The target was the ribonuclease P protein component from Micrococcales.

Target sequence: MLRGSRDGRRRRRAGTPFLVVHVSVPAVSATDDASSPCPRVGLVVSRAVGNAVVRNRTSRRLRSLVRERLKDLPDGTDLVVRALPPAAAASTQQLAGALDEGLARVMERVA

Starting nanobody, numbered sequentially along the chain: DVQLVESGGGLVQPGGSLRLSCAASESIASMLVIAWYRQGPGEQRELVAVISDDGDTFYADSVKGRFTISRDNAKNMVYLLMSNLRPEDTAVYYCNRDGEGPWGQGTQVTVSS

Structure prediction before any mutation:
């Protein structure tokens, strides 16, 4: 669960055919000195995506792609990526493209 | 809870065309992903087409090139234009958010010679 009870956080979502991206960022330029909080990431792969083997594989692929992109996220960002059923059969290029598009759209919307 | 109501099904000849409609009880602008599924007799429900809030689409291989999904946020409608229909397209068609329930009644499409 994102920090939904935190006052002032901005929350945005964007969908692609393969995945949905949710972000929550600090509302103001409040500089947090708490050891430079890194982005926090969650992955959600529901039962609609497939059996446990399929879901675990999908989760591993998405986690790897998300890890490569963490540097581009503002400090204090909470990110949740939710896989949709087409993700199970998607190529790595399709997943990467969807993630990049989703991230670009949510970061534009929070700006 | 948002209600999605399917309509536009019917009996059609092989090679024919049909347009299905999905009407939402509230704004679909906040629905990030909407999809069409279908379920043939004795089969599991399978994905047909997906459309995202910015218009990106995905099609199952079995319908690619023949079906077109579209959305009209102003009218709260999602459409599935089916062309060059085949007997194996016979199914109950459902629209749904991201493949999670609850499911509507669906609309029957029957393709027979």
């Amino acid at each position: 669960m994102l920090r939904g009870s935190r006052d002032g956080r901005r929350r945005r979502r964007a969908g692609t055919p393969f995945l949905v991206v949710h972000v929550s960022v600090p509302a103001v330029s409040a500089t947090d000195d708490a050891s430079s909080p890194c982005p926090r990431v969650g992955l959600v792969v529901s039962r609609a995506v497939g059996n446990a083997v399929v879901r675990n594989r999908t989760s591993r692929r998405l986690r790897s792609l998300v890890r490569e992109r963490l540097k581009d996220l503002p400090d204090g960002t909470d990110l949740v990526v939710r896989a949709l059923p087409p993700a199970a059969a998607a190529s790595t290029q399709q997943l990467a493209g969807a993630l990049d598009e989703g991230l670009a759209r949510v970061m534009e919307r929070v700006a | 809870d948002v209600q999605l109501v399917e309509s536009g099904g019917g009996l059609v000849q092989p090679g024919g065309s049909l347009r299905l409609s999905c009407a939402a009880s509230e704004s679909i602008a906040s629905m990030l992903v909407i999809a069409w599924y279908r379920q043939g007799p004795g089969e599991q429900r399978e994905l047909v087409a997906v459309i995202s809030d910015d218009g990106d689409t995905f099609y199952a291989d079995s319908v690619k090139g023949r079906f077109t999904i579209s959305r009209d946020n102003a009218k709260n409608m999602v459409y599935l234009l089916m062309s060059n229909l085949r007997p194996e397209d016979t199914a109950v068609y459902y629209c749904n958010r991201d493949g999670e329930g609850p499911w509507g009644q669906g609309t029957q499409v029957t393709v027979s010679s």

Nothing was measured experimentally; all structures and binding effects are computational predictions.

## Variant 1

V50->G + D53->S + D56->Y changed three residues in the binder's CDR2. V50 and D56 had rested against target P17, while D53 hydrogen-bonded to the target's G15 backbone and formed salt bridges with its R105 and R109. The prediction flagged a large affinity loss, with no reliable binding pose. Removing two carboxylates near arginines may have contributed, though no edit was isolated.

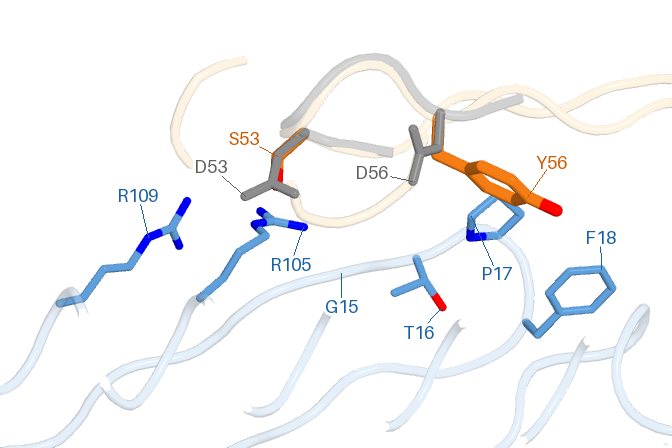
D56->Y and D53->S, overlaid on the earlier pose near target G15, P17, R105 and R109, with old side chains gray, new ones orange and target residues blue. In every panel, a dashed line is a polar contact in that particular model; a bond that most other predictions lack is treated as absent in the text.

## Variant 2

F58->L replaced a CDR2 ring that lay against target P17, F18 and P86. Computationally, this binder compared favorably with the start and became the reference. Leucine kept all three contacts, and binder E100 gained one with target S46. The smaller hydrophobe may have fitted this nonpolar patch more easily.

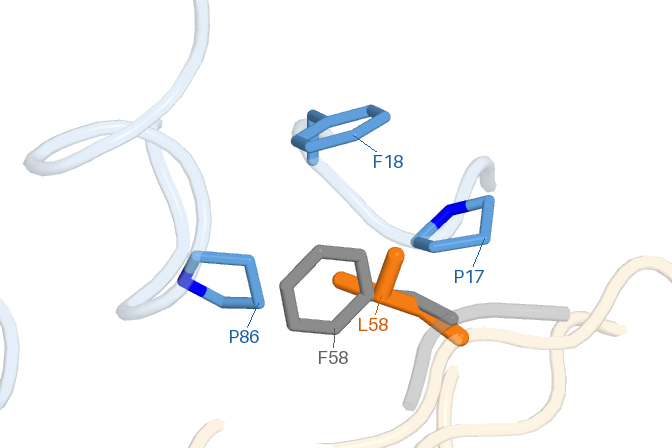
F58->L beside target P17, F18 and P86.

## Variant 3

L32->F + S52->L + D98->K touched all three CDRs. L32 had contacted target R13, A14 and V20, S52 target T16, and D98 target L84. The variant performed far worse than the reference in the model and could not be placed confidently. Added bulk, or a lysine facing this arginine-rich target, could have been responsible.

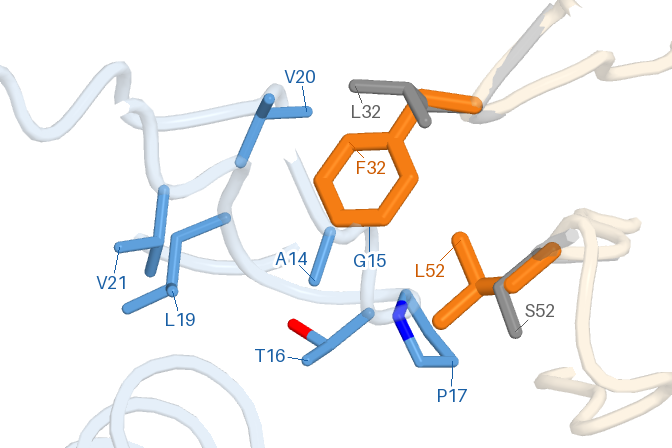
L32->F and S52->L, overlaid on the earlier pose near target A14, T16 and V20.

## Variant 4

S30->R + L32->I + L58->F altered CDR1, where S30 grazed target R13 and L32 met R13, A14 and V20, and restored the ring facing target P17, F18 and P86. The binder was predicted to underperform the reference badly, and its pose was uncertain. The starting design had docked with F58, so I would suspect repulsion from target R13 or the branching of isoleucine.

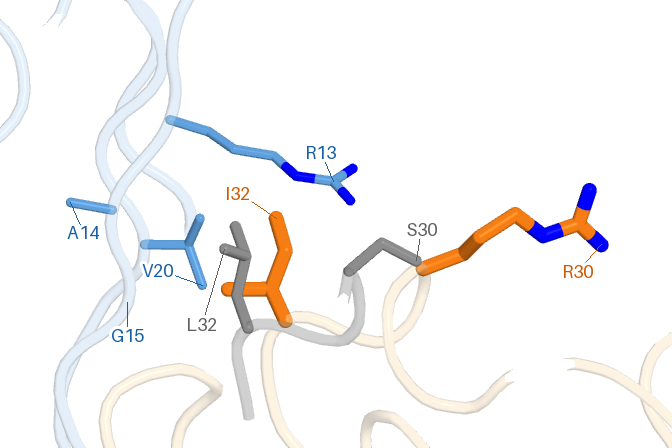
L32->I and S30->R near target R13, A14 and V20.

## Variant 5

V50->F + E100->H replaced the valine against target P17 and the CDR3 glutamate hydrogen-bonded to target S46. This was a much weaker computed hit than the reference, lacking a dependable pose. The ring may have been too large, or the glutamate may have been missed.

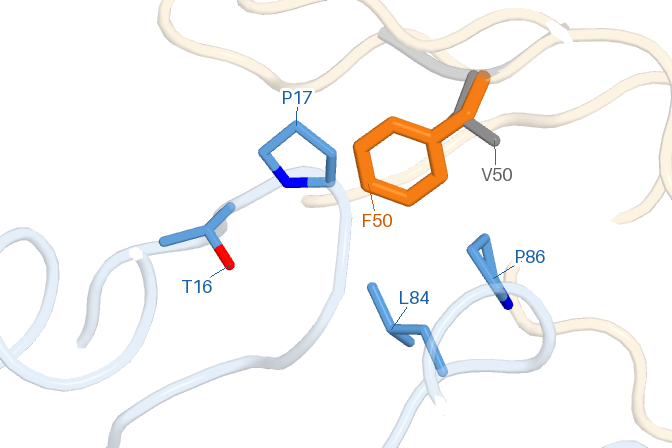
V50->F near target T16, P17, L84 and P86.

## Variant 6

D53->Y + T57->R + D98->L removed the aspartate that held target G15, R105 and R109, a threonine brushing target P17, and the aspartate against target L84. Predicted binding was sharply reduced, and no convincing complex emerged. Losing two acids and adding an arginine probably suited this basic surface poorly.

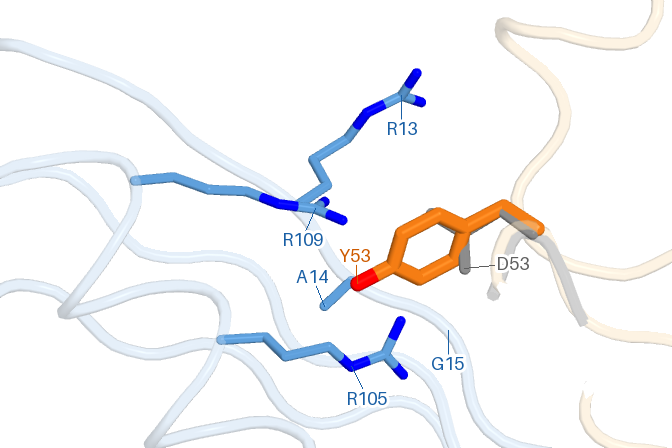
D53->Y, overlaid on the earlier pose near target G15, R105 and R109.

## Variant 7

S52->V changed only the CDR2 serine lying against target T16. The model flagged a severe affinity loss and gave no trustworthy pose. Because this edit stood alone, it suggested that the site needed serine's small size, its hydroxyl, or both.

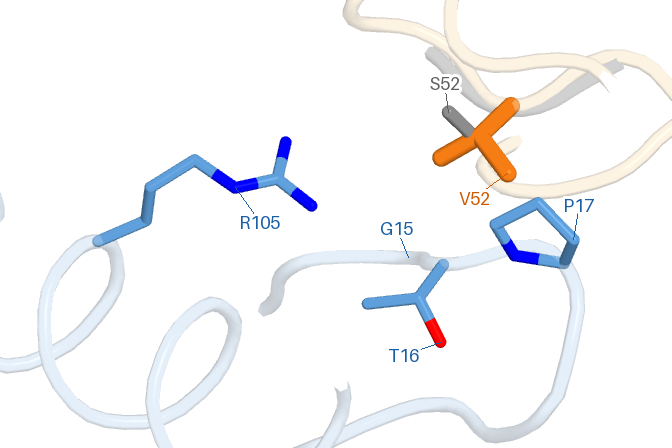
S52->V, overlaid on the earlier pose near target G15, T16, P17 and R105.

## Variant 8

L58->Q + D98->I altered the leucine on target P17, F18 and P86 and the aspartate on target L84. Computationally, the binder compared very unfavorably with the reference and found no settled pose. A polar amide on a nonpolar patch was one plausible cause, the lost CDR3 charge another.

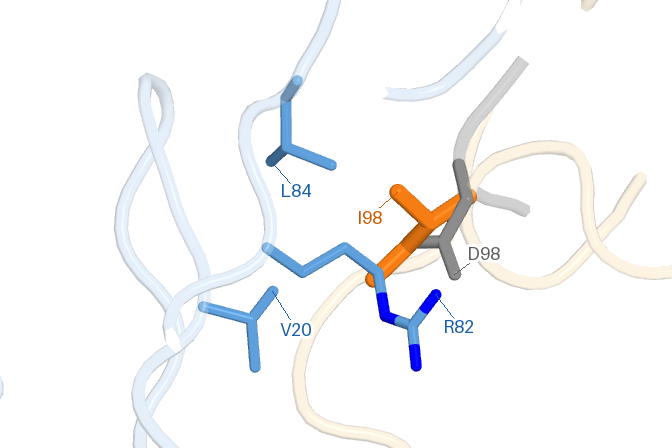
D98->I near target V20, R82 and L84.

## Variant 9

V33->Y + T57->I + L58->I changed the CDR1 valine against target L84, the threonine skimming target P17, and the leucine on target P17, F18 and P86. The variant performed far below the reference in the prediction, with its placement unresolved. Tyrosine may have overfilled the valine's space, although the isoleucines could not be excluded.

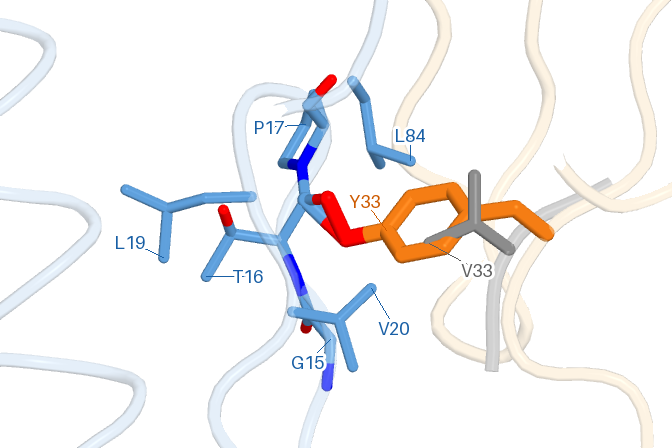
V33->Y near target T16, P17, V20 and L84.

## Variant 10

L32->S shortened the CDR1 side chain that met target R13, A14 and V20. With it in place, the modelled binder appeared to underperform the reference. Serine still reached R13 and V20 but lost A14, and binder R97 came close to the like-charged target R13. New hydrogen bonds from binder D98 and E100 to target S46 and R47 apparently did not repay the lost hydrophobic bulk.

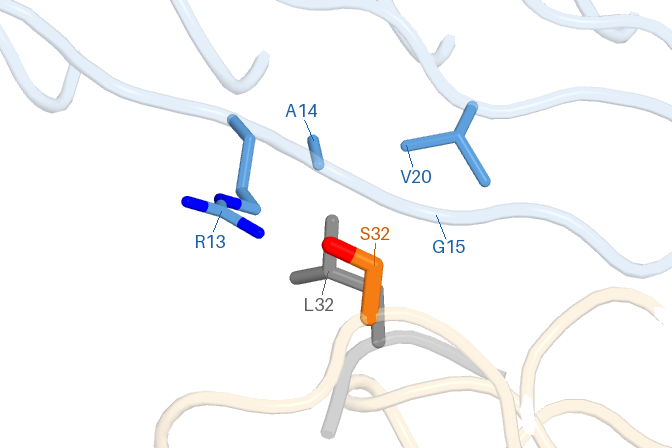
L32->S beside target R13, A14 and V20.

## Variant 11

S30->D + D56->S added an acid in CDR1, where serine had only grazed target R13, and removed one in CDR2, against target P17. This was a stronger predicted hit, and both edits entered the reference. D30 made a backbone hydrogen bond with R13, and S56 kept the P17 contact. Moving negative charge toward target R13 and away from target E101 may have helped, but neither edit was tested alone.

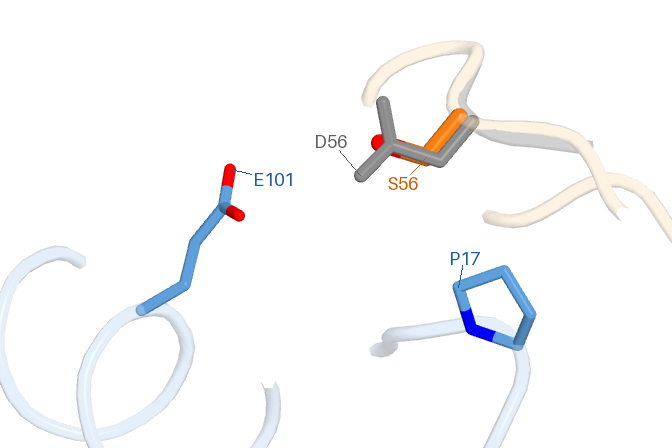
D56->S near target P17 and E101.

## Variant 12

D30->E lengthened the binder residue that shared a backbone hydrogen bond with target R13. Binding was predicted to be maintained, and the reference kept D30. Glutamate formed a salt bridge with R13 instead, so one polar contact seemed simply to substitute for another.

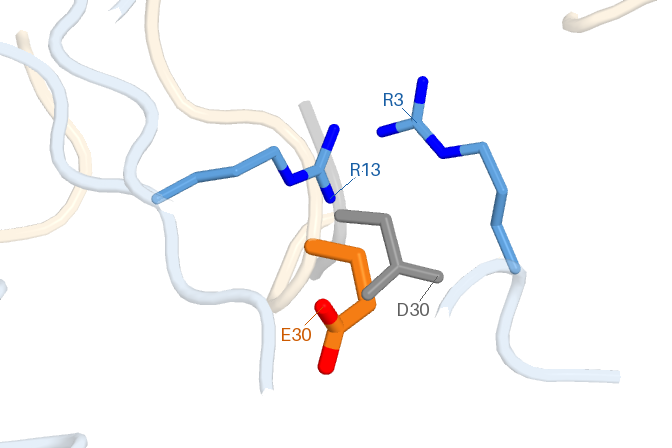
D30->E near target R3 and R13.

## Variant 13

D98->W + G99->L enlarged two CDR3 residues. D98 had by then paired with target R82 and touched L84, while G99 lightly brushed target A48 and P85. The prediction flagged a large affinity loss. W98 lay against R82 and L99 against P85, but the salt bridge and L84 contact vanished, as did binder D30's bond to target R13. Nonpolar bulk seemed a poor exchange for these contacts.

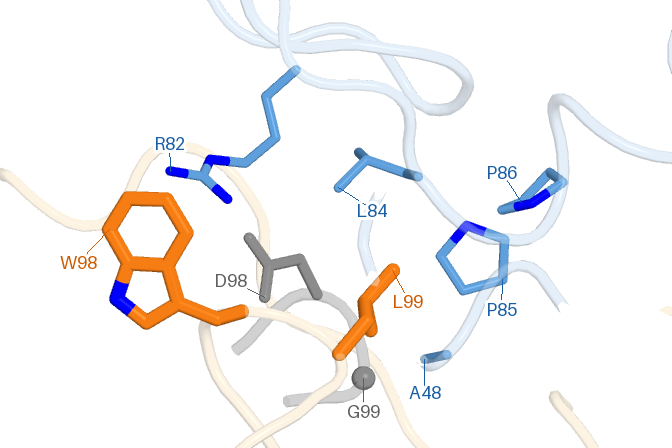
D98->W and G99->L near target A48, R82, L84 and P85, with the old binder overlaid on the new pose.

## Variant 14

M31->L + I34->V + D54->G changed two CDR1 residues without steady target contacts and a CDR2 aspartate that paired with target R105 but also sat near target E101. Computationally, the binder compared favorably with the reference, and all three edits were carried forward. L31 and V34 still made no steady contact, and G54 only skimmed target G15 and R105. However, binder S52 now hydrogen-bonded to the target's G15 backbone, and binder S56 to target E101. Relieving acid-to-acid repulsion may have let CDR2 settle closer, though the CDR1 edits could have contributed indirectly.

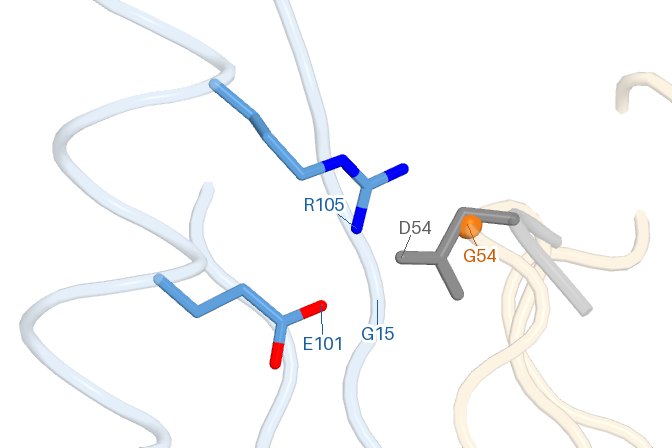
D54->G near target G15, E101 and R105.

## Variant 15

L32->S + D53->E altered the leucine on target R13 and V20 and the aspartate holding target G15, R105 and R109. In the model, the variant performed far worse than the reference. E53 kept all three partners, yet the hydrogen bonds from binder S52 and S56 disappeared. S32 touched only V20, and binder R97 again approached target R13. L32->S had already been unfavorable alone, and the longer acid may also have displaced CDR2.

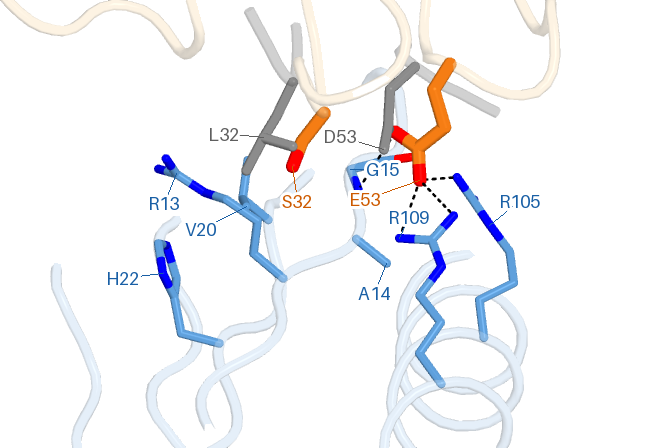
D53->E and L32->S near target R13, G15, V20, R105 and R109.

## Variant 16

V50->T + S52->D + D53->T rearranged CDR2. V50 had contacted target P17, S52 target G15 and T16, and D53 target G15, R105 and R109. The binder was predicted to fall far short of the reference. T50 kept P17 and D52 paired with R105, but T53 hardly reached the target. Both hydrogen bonds to G15, the R109 salt bridge and binder S56's bond to target E101 were lost, suggesting that the acid's exact position mattered.

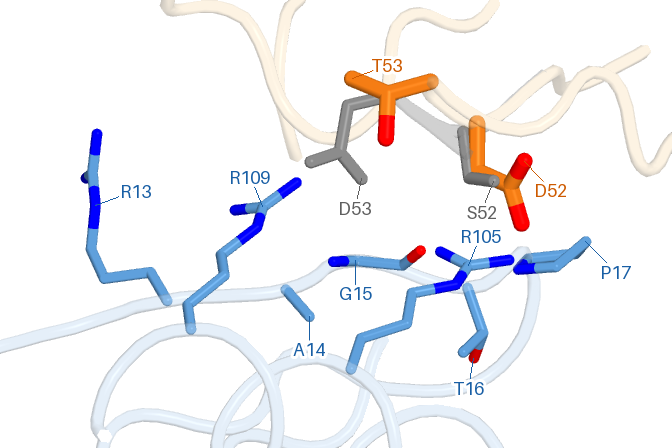
S52->D and D53->T near target G15, T16, R105 and R109.

## Variant 17

L58->R put a charged side chain where leucine had covered target P17, F18 and P86. This was a weaker computed hit than the reference. Arginine retained P17 and F18 but lost P86, probably because its long, polar-tipped chain covered the patch less well.

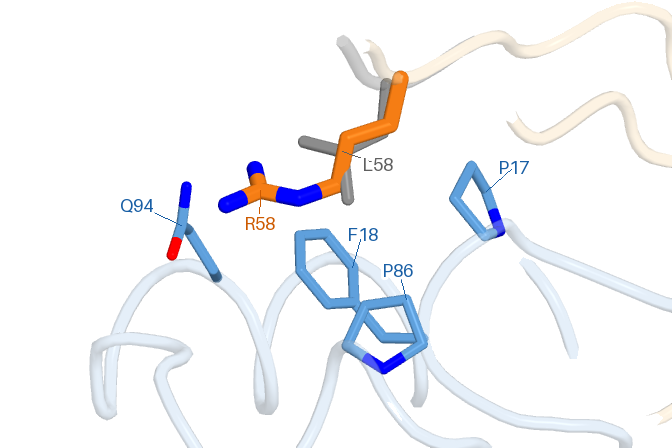
L58->R near target P17, F18, P86 and Q94.

## What the predictions favor

The best design was variant 14, carrying S30->D + M31->L + I34->V + D54->G + D56->S + F58->L. It had a confidently modelled interface and was predicted to bind far better than the start.

Final sequence: DVQLVESGGGLVQPGGSLRLSCAASESIADLLVVAWYRQGPGEQRELVAVISDGGSTLYADSVKGRFTISRDNAKNMVYLLMSNLRPEDTAVYYCNRDGEGPWGQGTQVTVSS

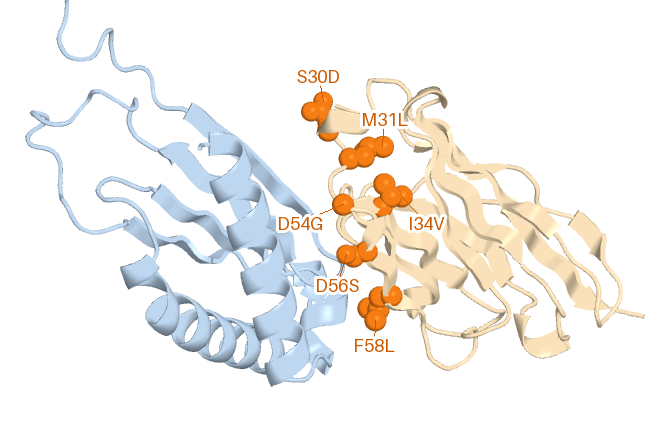
The final complex, with the target pale blue, the binder pale orange and side chains that differ from the start as orange spheres.

The predictions favor a compact, precisely placed CDR2. Binder S52 and D53 hydrogen-bonded to the target's G15 backbone, and D53 also paired with target R105 and R109. Small, uncharged residues at binder positions 54 and 56 accompanied predicted gains, presumably because target E101 prefers a hydrogen-bond donor to a neighboring acid.

Around that polar core, the models favor moderate aliphatic side chains: binder L32 on target R13 and V20, V33 on L84, V50 on P17, framework L47 on P86, and L58 across P17, F18 and P86. Binder E100 added a hydrogen bond to target S46 and a contact with A48. Either acid served at binder position 30. Every variant replacing binder D98 fared poorly, though always alongside other edits, and D98 was not among the final design's main contacts.

The clearest things to avoid, each predicted to weaken binding on its own, are serine at binder position 32, valine at 52 and arginine at 58. Added aromatic bulk, extra positive charge and replacement of D53 also look unfavorable, but that evidence came only from combined edits.